# Antibody Fv variants against a Rhodospirillales ribbon-helix-helix protein

The target is a ribbon-helix-helix domain-containing protein from Rhodospirillales.

Target sequence: MPPRSKRLSGNATPGESPQIIRNVTVLGQRTSVRLEPEMWDALLDVCRREGRSVHEVCSRIAQAKPPAASLTAAIRVFLLSYFRRAATEQGHARAGHGDGRAGVMERTFPGTPATPLSPPASAVPLPPSS

Starting Fv, with heavy (HC) and light (LC) chains each numbered sequentially: VH: QVQLQESGPGLVKPSETLSLTCTVSGFSPFTDMSHWVRQAPGKGLEWLGVIPDKGTTVYNTPFTSRLTISVDTSKNQFSLKLSSVTAADTAVYYCARENLDQEFHWGQGTLVTVSS VL: EIVLTQSPDFQSVTPKEKVTITCRASQSVGDRLHWYQQKPDQSPKLLIKHASTLLSGIPSRFSGSGSGTDFTLTINSLEAEDAATYYCQQIKSFPITFGQGTKLEIK

Modelled complex:
């Protein structure tokens, strides 16, 4: 949950990314982790699937990351890898990837309305990416 | 809503093991950390330790040889065992749950008296 | 270990007056400091998290300030129900530590 002062008092920093700071214990050290809501959702999904706490998952990422990489960068790469390794050709086909139809790129961005489940997910224009 | 309740014997003999259980509802097992804190009568608060997940526990240094904190997720419980107790271990024992925003939610506390 | 030293240990205060309680950390905790109120036979109640963030349901007469090593809890216009013991807590690093407490009484 983002700090309330940044939102309710009128955001004084135009264009600031919506990131949430949460506190995780990483290898015995209390660590502030700043991630987008979508990344927090993905990380917690991994925790549920693996039956492990966020503290343990982040600790394992910290141990495995390249020394020069920040923890948050390593978390994002780990999440991408985790879900990409589960992707199948059938899944890509269901999502309309690579079929040449309009709007797939825009439908993937955060905040874009979800793809309709019905067959006519055809050429409905998506809002410009901003 | 998170609710915590400590339970266990209120009287323990010197040299024996103090054993308490905290039952939690509204528990978020993948993010929350479970703490034990105590307060001797008329004294301040003393942190004992925390368990952030299975098998990864941090203890306050004076207690590392006597203290065990464990969790049983199937029962929504976490436990404290303090061995070789003396009168100095008489205190109100609190369990607490810390969320990712570092907010602590406290149980009501249970007094444990160490006496012959 | 980060030692927290509160001042004063005890204060007797007239209703409606402003009360200031300080907490000094032996090393920097950034903003990772909480303030609690504890009444007799009750568990600690979180008033302020992360130095200055007032919890929902806590009266606006309570405020917190500071960062690093020096922190202040302020009660503007003290009320009789504010008689209690107040603790600071650092949550920057293990072991978690508390100040020794400040007992407030009403004259």
């Amino acid at each position: 949950m983002p700090p309330r002062s940044k939102r309710l008092s009128g955001n004084a920093t135009p264009g600031e990314s919506p990131q949430i700071i949460r506190n995780v214990t990483v290898l015995g050290q209390r660590t502030s982790v700043r991630l987008e809501p979508e990344m927090w959702d993905a990380l917690l999904d991994v925790c549920r699937r693996e039956g492990r706490s966020v503290h343990e998952v982040c600790s394992r990422i910290a141990q495995a990351k390249p020394p020069a990489a920040s923890l948050t960068a390593a978390i994002r790469v780990f999440l991408l890898s985790y879900f990409r390794r589960a992707a199948t050709e059938q899944g890509h086909a269901r999502a309309g990837h690579g079929d040449g139809r309009a709007g797939v790129m825009e439908r993937t961005f955060p905040g874009t309305p979800a793809t309709p489940l019905s067959p006519p997910a055809s050429a409905v224009p998506l809002p410009p990416s901003s | 809503q998170v609710q915590l309740q400590e339970s266990g014997p209120g009287l323990v003999k010197p040299s024996e093991t103090l054993s308490l259980t905290c039952t939690v509802s509204g528990f978020s097992p993948f993010t929350d950390m479970s703490h034990w804190v105590r307060q001797a009568p008329g004294k301040g608060l003393e942190w004992l330790g925390v368990i952030p997940d299975k098998g990864t526990t941090v203890y306050n240094t004076p207690f590392t040889s006597r203290l065990t904190i464990s969790v049983d997720t199937s029962k929504n419980q976490f436990s404290l065992k303090l061995s070789s107790v003396t009168a100095a271990d008489t205190a109100v024992y609190y369990c607490a749950r810390e969320n990712l925003d570092q907010e602590f939610h406290w149980g009501q506390g249970t007094l444990v008296t160490v006496s012959s | 270990e980060i030692v927290l030293t509160q001042s004063p240990d005890f204060q007797s205060v007239t209703p409606k007056e402003k009360v200031t309680i300080t907490c000094r950390a032996s090393q920097s905790v950034g903003d990772r400091l909480h303030w609690y109120q504890q009444k007799p036979d009750q568990s600690p109640k979180l008033l302020i998290k992360h130095a200055s963030t007032l919890l929902s349901g806590i009266p606006s007469r309570f405020s917190g300030s500071g960062s690093g090593t020096d922190f202040t809890l302020t009660i503007n216009s003290l009320e009789a129900e504010d008689a209690a013991t107040y603790y600071c807590q650092q949550i920057k690093s293990f072991p978690i530590t508390f100040g020794q407490g400040t007992k407030l009484e009403i004259k």

Every structure and every change in binding described here is computed, not measured.

## The target's Arg22 to Arg30 stretch

The first mutant combines HC Leu100Asn, HC Asp101Gln and LC Phe94Trp. In the starting design, which serves as the template, HC Leu100 rests against target Arg22 and shares a backbone hydrogen bond with Asn23. HC Asp101 grazes target Arg22, and LC Phe94 lies against target Thr25 and Arg30.

In two words, the prediction is much worse. The mutant cannot be placed reliably on the target, so contacts offer no explanation. Losing a nonpolar side chain, losing a charge or enlarging a ring could each contribute. The template stays.

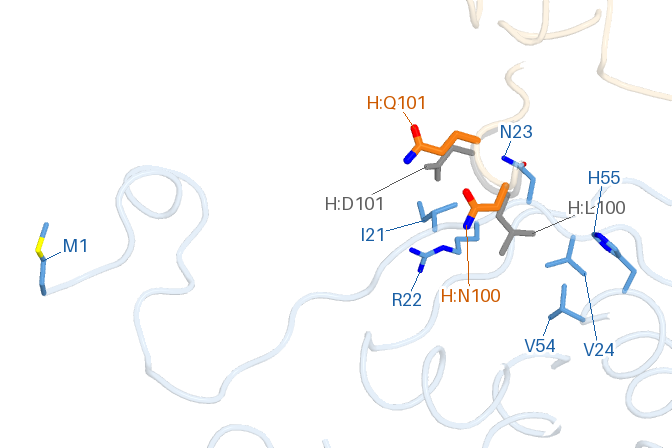
HC Leu100Asn and Asp101Gln near target Arg22, Asn23 and Val54, with old side chains in gray, new ones in orange and target residues in blue. Here and below, any dashes link polar atoms that lie close in one sampled model; the description keeps to bonds found in a majority of the models.

## The patch around target Ser53

HC Asp53Arg reverses the charge of a residue that touches target Ser53 and sits near the similarly charged target Glu56.

After this mutation, the binder shows a large predicted loss in affinity, and the template is kept. No dependable binding geometry emerges. Although arginine looks like a natural partner for the glutamate, its long side chain may not fit here, or its charge may suit this arginine-rich target poorly.

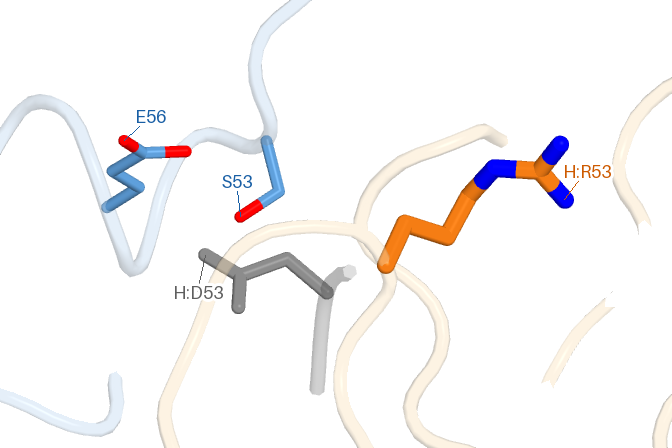
HC Asp53Arg, laid onto the template's pose, beside target Ser53 and Glu56.

The next mutant pairs HC Asp53Arg with HC Phe30Leu. The HC Phe30 ring nestles against target Cys47, Arg48 and Gly51, while its backbone hydrogen-bonds to that of target Val54.

Compared with the template, the pair produces far looser predicted binding and is dropped. The pose is again uncertain. Because HC Arg53 causes a large loss alone, this says little about the leucine.

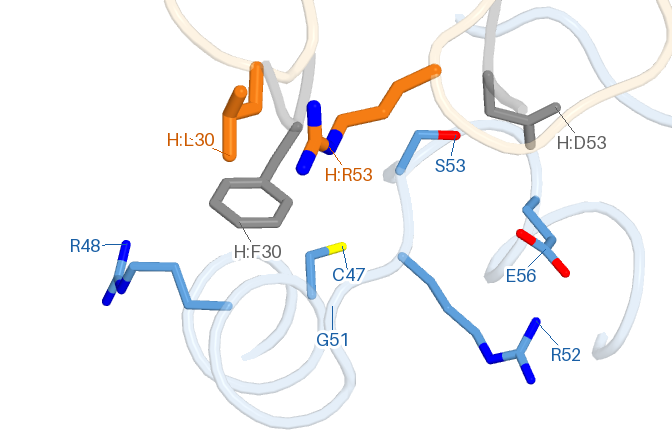
HC Phe30Leu and Asp53Arg, laid onto the template's pose, with target Cys47, Arg48, Gly51, Ser53 and Glu56.

## The strands around target Gly28

LC Phe94Tyr adds a hydroxyl to the CDR-L3 ring that lies against target Thr25 and Arg30.

With this mutation, the binder is predicted to bind more readily, and the mutant becomes the template. LC Tyr94 hydrogen-bonds to both target residues and extends its packing to Gly28 and Gln29, while HC Thr31 gains contact with target Val54. Tyrosine plausibly suits this polar surface by keeping the ring and adding a bonding group, though the gain may depend on the surrounding residues.

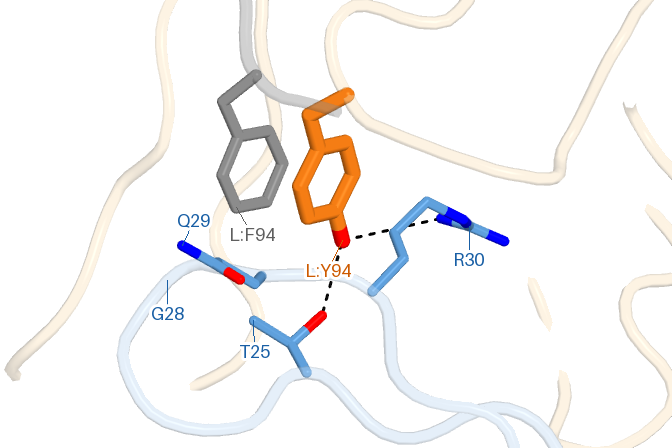
LC Phe94Tyr with target Thr25, Gly28, Gln29 and Arg30.

## The target's helices and Asn23

HC Thr31Trp and HC Gln102Asp come together. HC Thr31, in CDR-H1, touches target Val54 and bonds through its backbone to His55. HC Gln102, in CDR-H3, leans on target Asn23.

In this mutant, the modelled association is stronger than in the template, and both mutations carry forward. HC Trp31 keeps the backbone bond and reaches target Leu44 and Arg48. HC Asp102 hydrogen-bonds to the backbone of target Asn23, as HC Leu100 gives up its own bond there and meets target Leu44. LC Tyr94 loses its bond to target Arg30. Either added helix packing or an acid near the target's arginines could explain the gain.

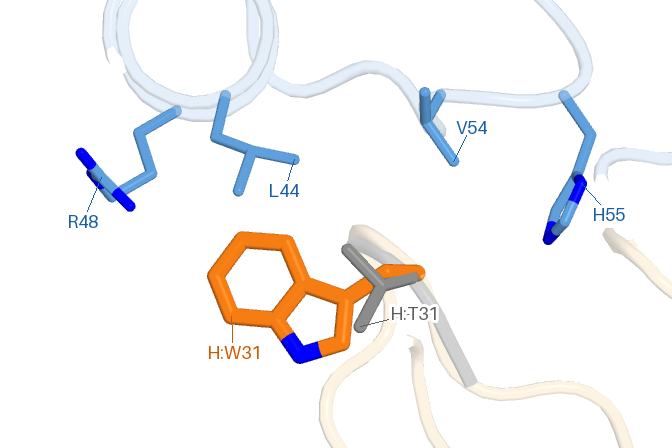
HC Thr31Trp with target Leu44, Arg48, Val54 and His55.

Next come HC Trp31Ser, HC Val58Ile and LC Arg32Gly. HC Trp31 covers target Leu44 and Arg48, HC Val58 touches target Gly28, and LC Arg32 contacts target Ile21 and hydrogen-bonds to Asn23.

In a word, the predicted effect is neutral, so the template stands. HC Ser31 retains only the backbone bond to target His55, HC Ile58 still meets target Gly28, and LC Gly32 makes no lasting contact. Meanwhile, HC Asp102 gains salt bridges to target Arg7 and Arg30 and a hydrogen bond to Asn23. These may offset the losses, or the two large side chains may contribute little.

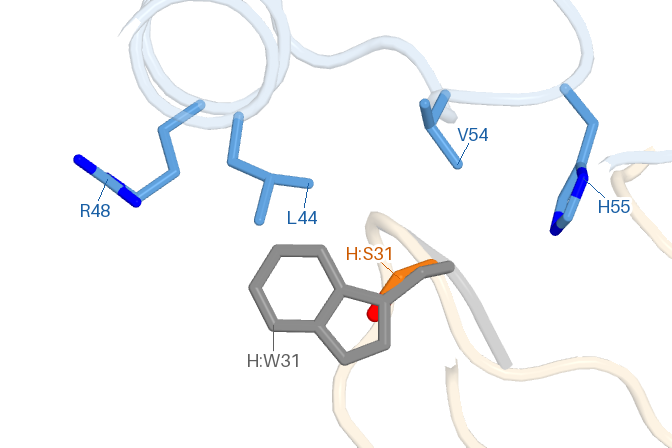
HC Trp31Ser with target Leu44, Arg48, Val54 and His55.

Another mutant carries HC Asp53Gln, LC Arg32Glu and LC Ile91Trp. In the template, HC Asp53 hydrogen-bonds to target Ser53, LC Arg32 engages target Ile21 and Asn23, and the LC Ile91 backbone bonds to target Arg30.

After these mutations, the binder shows a predicted loss in affinity, and none is kept. The pose shifts. HC Gln53 bonds to target Ser53 and the Glu56 backbone, while LC Glu32 only brushes target Asn23 and Ser32. LC Trp91 keeps its backbone bond and presses against target Arg30, which loses contact with LC Ile96. Crowding around that arginine is a possible cause, but no mutation is isolated.

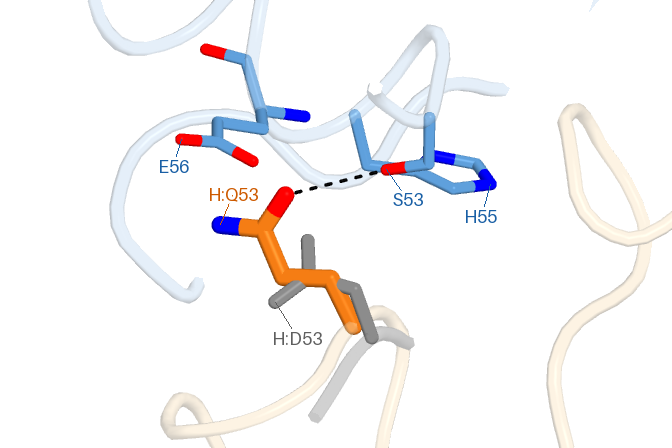
HC Asp53Gln with target Ser53, His55 and Glu56.

HC Trp31Thr, HC Gly55Val and LC Arg32Gln follow. They replace the tryptophan on target Leu44 and Arg48, a CDR-H2 glycine with no stable contact, and the arginine at target Ile21 and Asn23.

Compared with the template, the trio produces tighter predicted binding and is carried forward. In a shifted pose, HC Val55 rests against target Glu56, HC Thr31 keeps the backbone bond to target His55, and both LC Gln32 and HC Asp102 hydrogen-bond to target Asn23. HC Asp101 trades a salt bridge with target Arg22 for a hydrogen bond to Ser5. New valine packing and reduced positive charge are both plausible contributors.

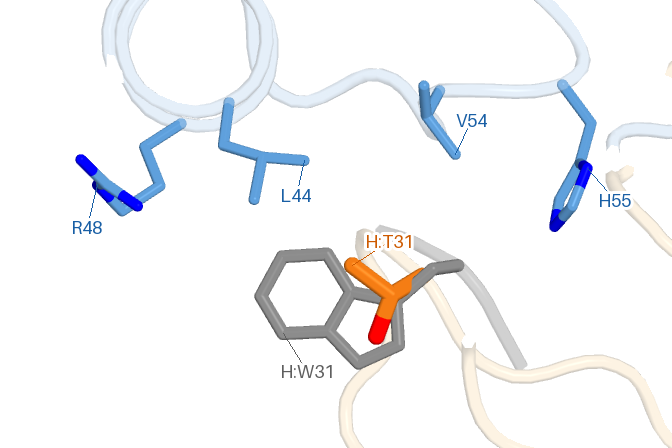
HC Trp31Thr with target Leu44, Arg48, Val54 and His55.

## Target Arg4, Arg7 and Arg30

HC Asp102Lys reverses the charge of a residue that now forms salt bridges with target Arg4 and Arg30 and a hydrogen bond with Asn23.

With lysine here, the binder is expected to bind less readily, so aspartate stays. HC Lys102 merely rests against target Asn23, and the salt bridge from LC Asp31 to target Arg7 also disappears. The likely reason is that a positive side chain cannot pair with the arginines and may repel them.

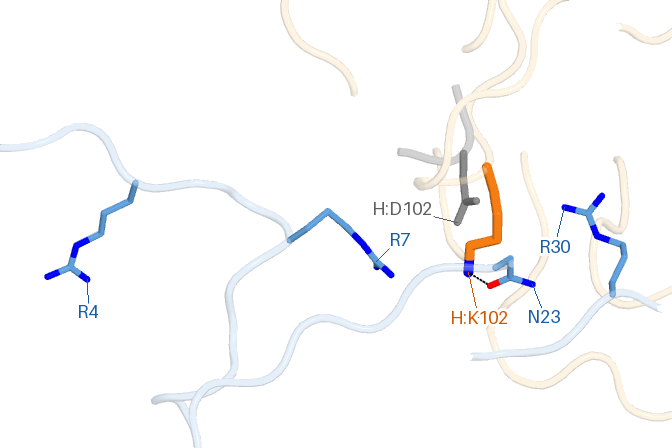
HC Asp102Lys with target Arg4, Arg7, Asn23 and Arg30.

LC Asp31Ile and LC Ser93Thr alter the CDR-L1 acid paired with target Arg7 and a CDR-L3 serine that skims target Arg30.

In this mutant, the computed association is about as strong as in the template, which is retained. LC Ile31 has no persistent partner, and LC Thr93 remains marginal. HC Asp101 switches from target Ser5 back to Arg22. That salt bridge may compensate, or the one to Arg7 in the target's N-terminal loop may be worth little.

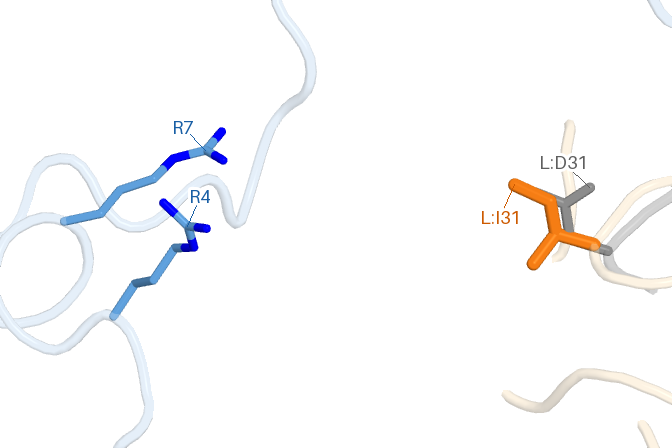
LC Asp31Ile with target Arg4 and Arg7.

## The helix end at target Cys47 and Arg48

HC Phe30His puts a smaller, more polar ring where phenylalanine meets target Cys47, Arg48 and Gly51.

The prediction, in a word, is neutral, and phenylalanine stays. HC His30 preserves that packing and the backbone bond with target Val54, and adds a hydrogen bond to the target Arg52 backbone. Either ring appears to serve, perhaps because the new bond only repays the cost of removing water from histidine.

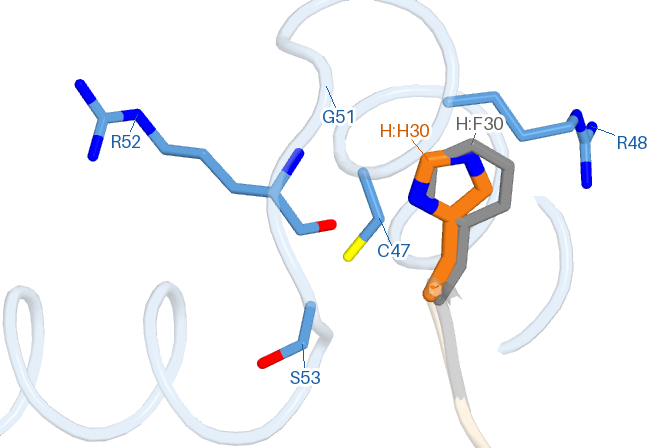
HC Phe30His with target Cys47, Arg48, Gly51 and Arg52.

## Target Arg30 and the rim of the interface

HC Glu98Ile replaces a CDR-H3 acid that forms a salt bridge with target Arg30.

After the mutation, the binder shows a predicted drop in affinity, so glutamate is kept. HC Ile98 scarcely reaches the arginine. A shorter, nonpolar side chain cannot balance that charge, which probably accounts for the loss.

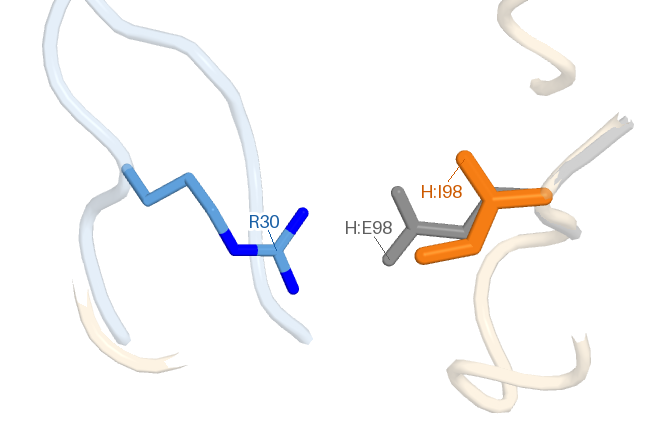
HC Glu98Ile with target Arg30.

LC Ser52Tyr enlarges a CDR-L2 residue that only grazes target Met1.

Compared with the template, it produces roughly equivalent predicted binding and is not adopted. LC Tyr52 makes only glancing contact with target Pro2, suggesting that the terminus offers the ring little to settle against. The LC Asp31 salt bridge to target Arg7 is again lost without evident cost.

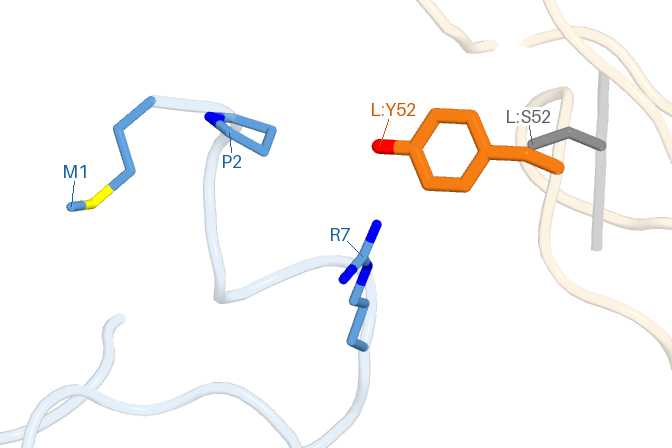
LC Ser52Tyr with target Met1, Pro2 and Arg7.

LC Ile96Leu changes the branching of a CDR-L3 side chain lying against target Arg30.

With leucine, the binder is predicted to bind much as before, and the template is unchanged. The contact with the arginine fades, while HC Leu100 gains one with target Val54. Close packing from LC position 96 therefore seems a minor contribution.

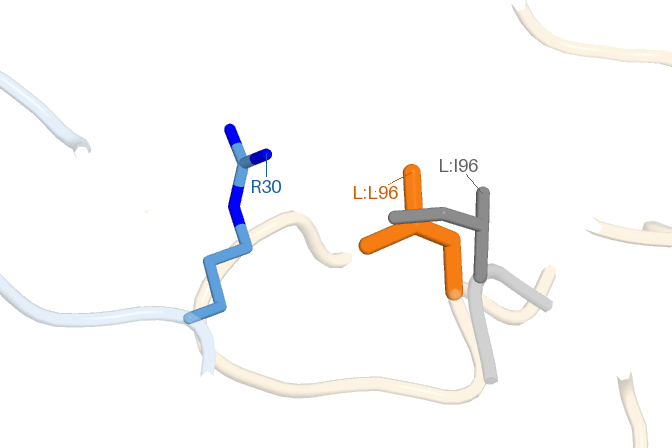
LC Ile96Leu with target Arg30.

HC Thr56Ser comes with LC Tyr94Phe. HC Thr56 lightly brushes target Gly28, while LC Tyr94 hydrogen-bonds to target Thr25 and lies across Thr25, Gln29 and Arg30.

In this mutant, the modelled association is about as strong as in the template, and neither mutation is kept. HC Ser56 has no regular contact, and LC Phe94 keeps the packing without the hydrogen bond. Tyrosine's earlier advantage may depend on context, since its bond to target Arg30 is already absent from this template, though the serine could mask a difference.

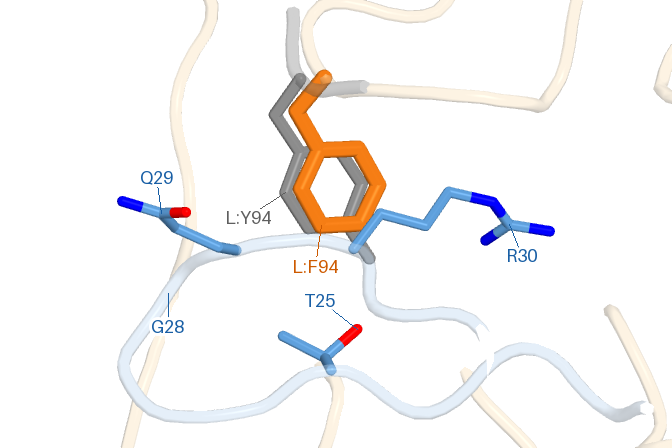
LC Tyr94Phe with target Thr25, Gly28, Gln29 and Arg30.

## The whole interface

The best design of the series differs from the start by HC Gly55Val, HC Gln102Asp, LC Arg32Gln and LC Phe94Tyr, and its predicted binding is far better.

Its sequence: VH: QVQLQESGPGLVKPSETLSLTCTVSGFSPFTDMSHWVRQAPGKGLEWLGVIPDKVTTVYNTPFTSRLTISVDTSKNQFSLKLSSVTAADTAVYYCARENLDDEFHWGQGTLVTVSS VL: EIVLTQSPDFQSVTPKEKVTITCRASQSVGDQLHWYQQKPDQSPKLLIKHASTLLSGIPSRFSGSGSGTDFTLTINSLEAEDAATYYCQQIKSYPITFGQGTKLEIK

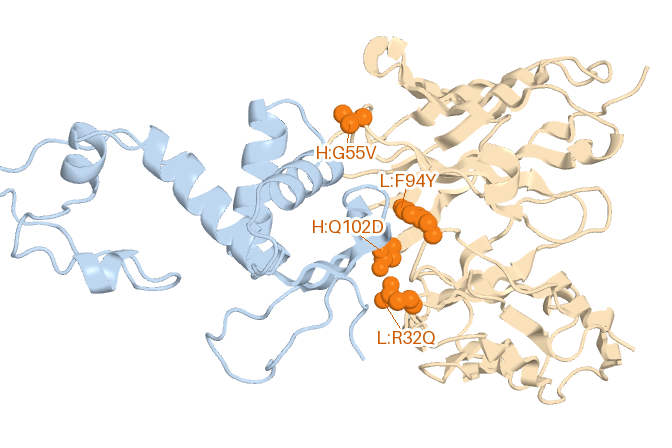
The final complex, with the target in pale blue, the binder in pale orange and side chains that differ from the start as orange spheres.

The predictions most clearly favor acids in CDR-H3: HC Glu98 facing target Arg30, and HC Asp102 engaging target Arg4, Arg30 and Asn23. Single mutations that remove either acid weaken modelled binding. By contrast, the contacts from LC Asp31 to target Arg7 and from HC Asp101 to target Ser5 vanish in several neutral mutants and look dispensable.

The favored designs also keep two rings: phenylalanine or histidine at HC 30 against target Cys47 and Arg48, and one at LC 94 across target Thr25 and Arg30, where tyrosine matches or beats phenylalanine. HC 31 bonds to target His55 through its backbone and appears not to need bulk. HC Val55 at target Glu56, LC Gln32 at target Asn23 and HC Leu100 at target Arg22 and Leu44 belong to the best combination, though none is tested alone.

The predictions argue against arginine at HC 53 despite the nearby target Glu56, lysine at HC 102 and isoleucine at HC 98. Tryptophan at LC 91 or LC 94 also warrants caution, although each appears only alongside other mutations.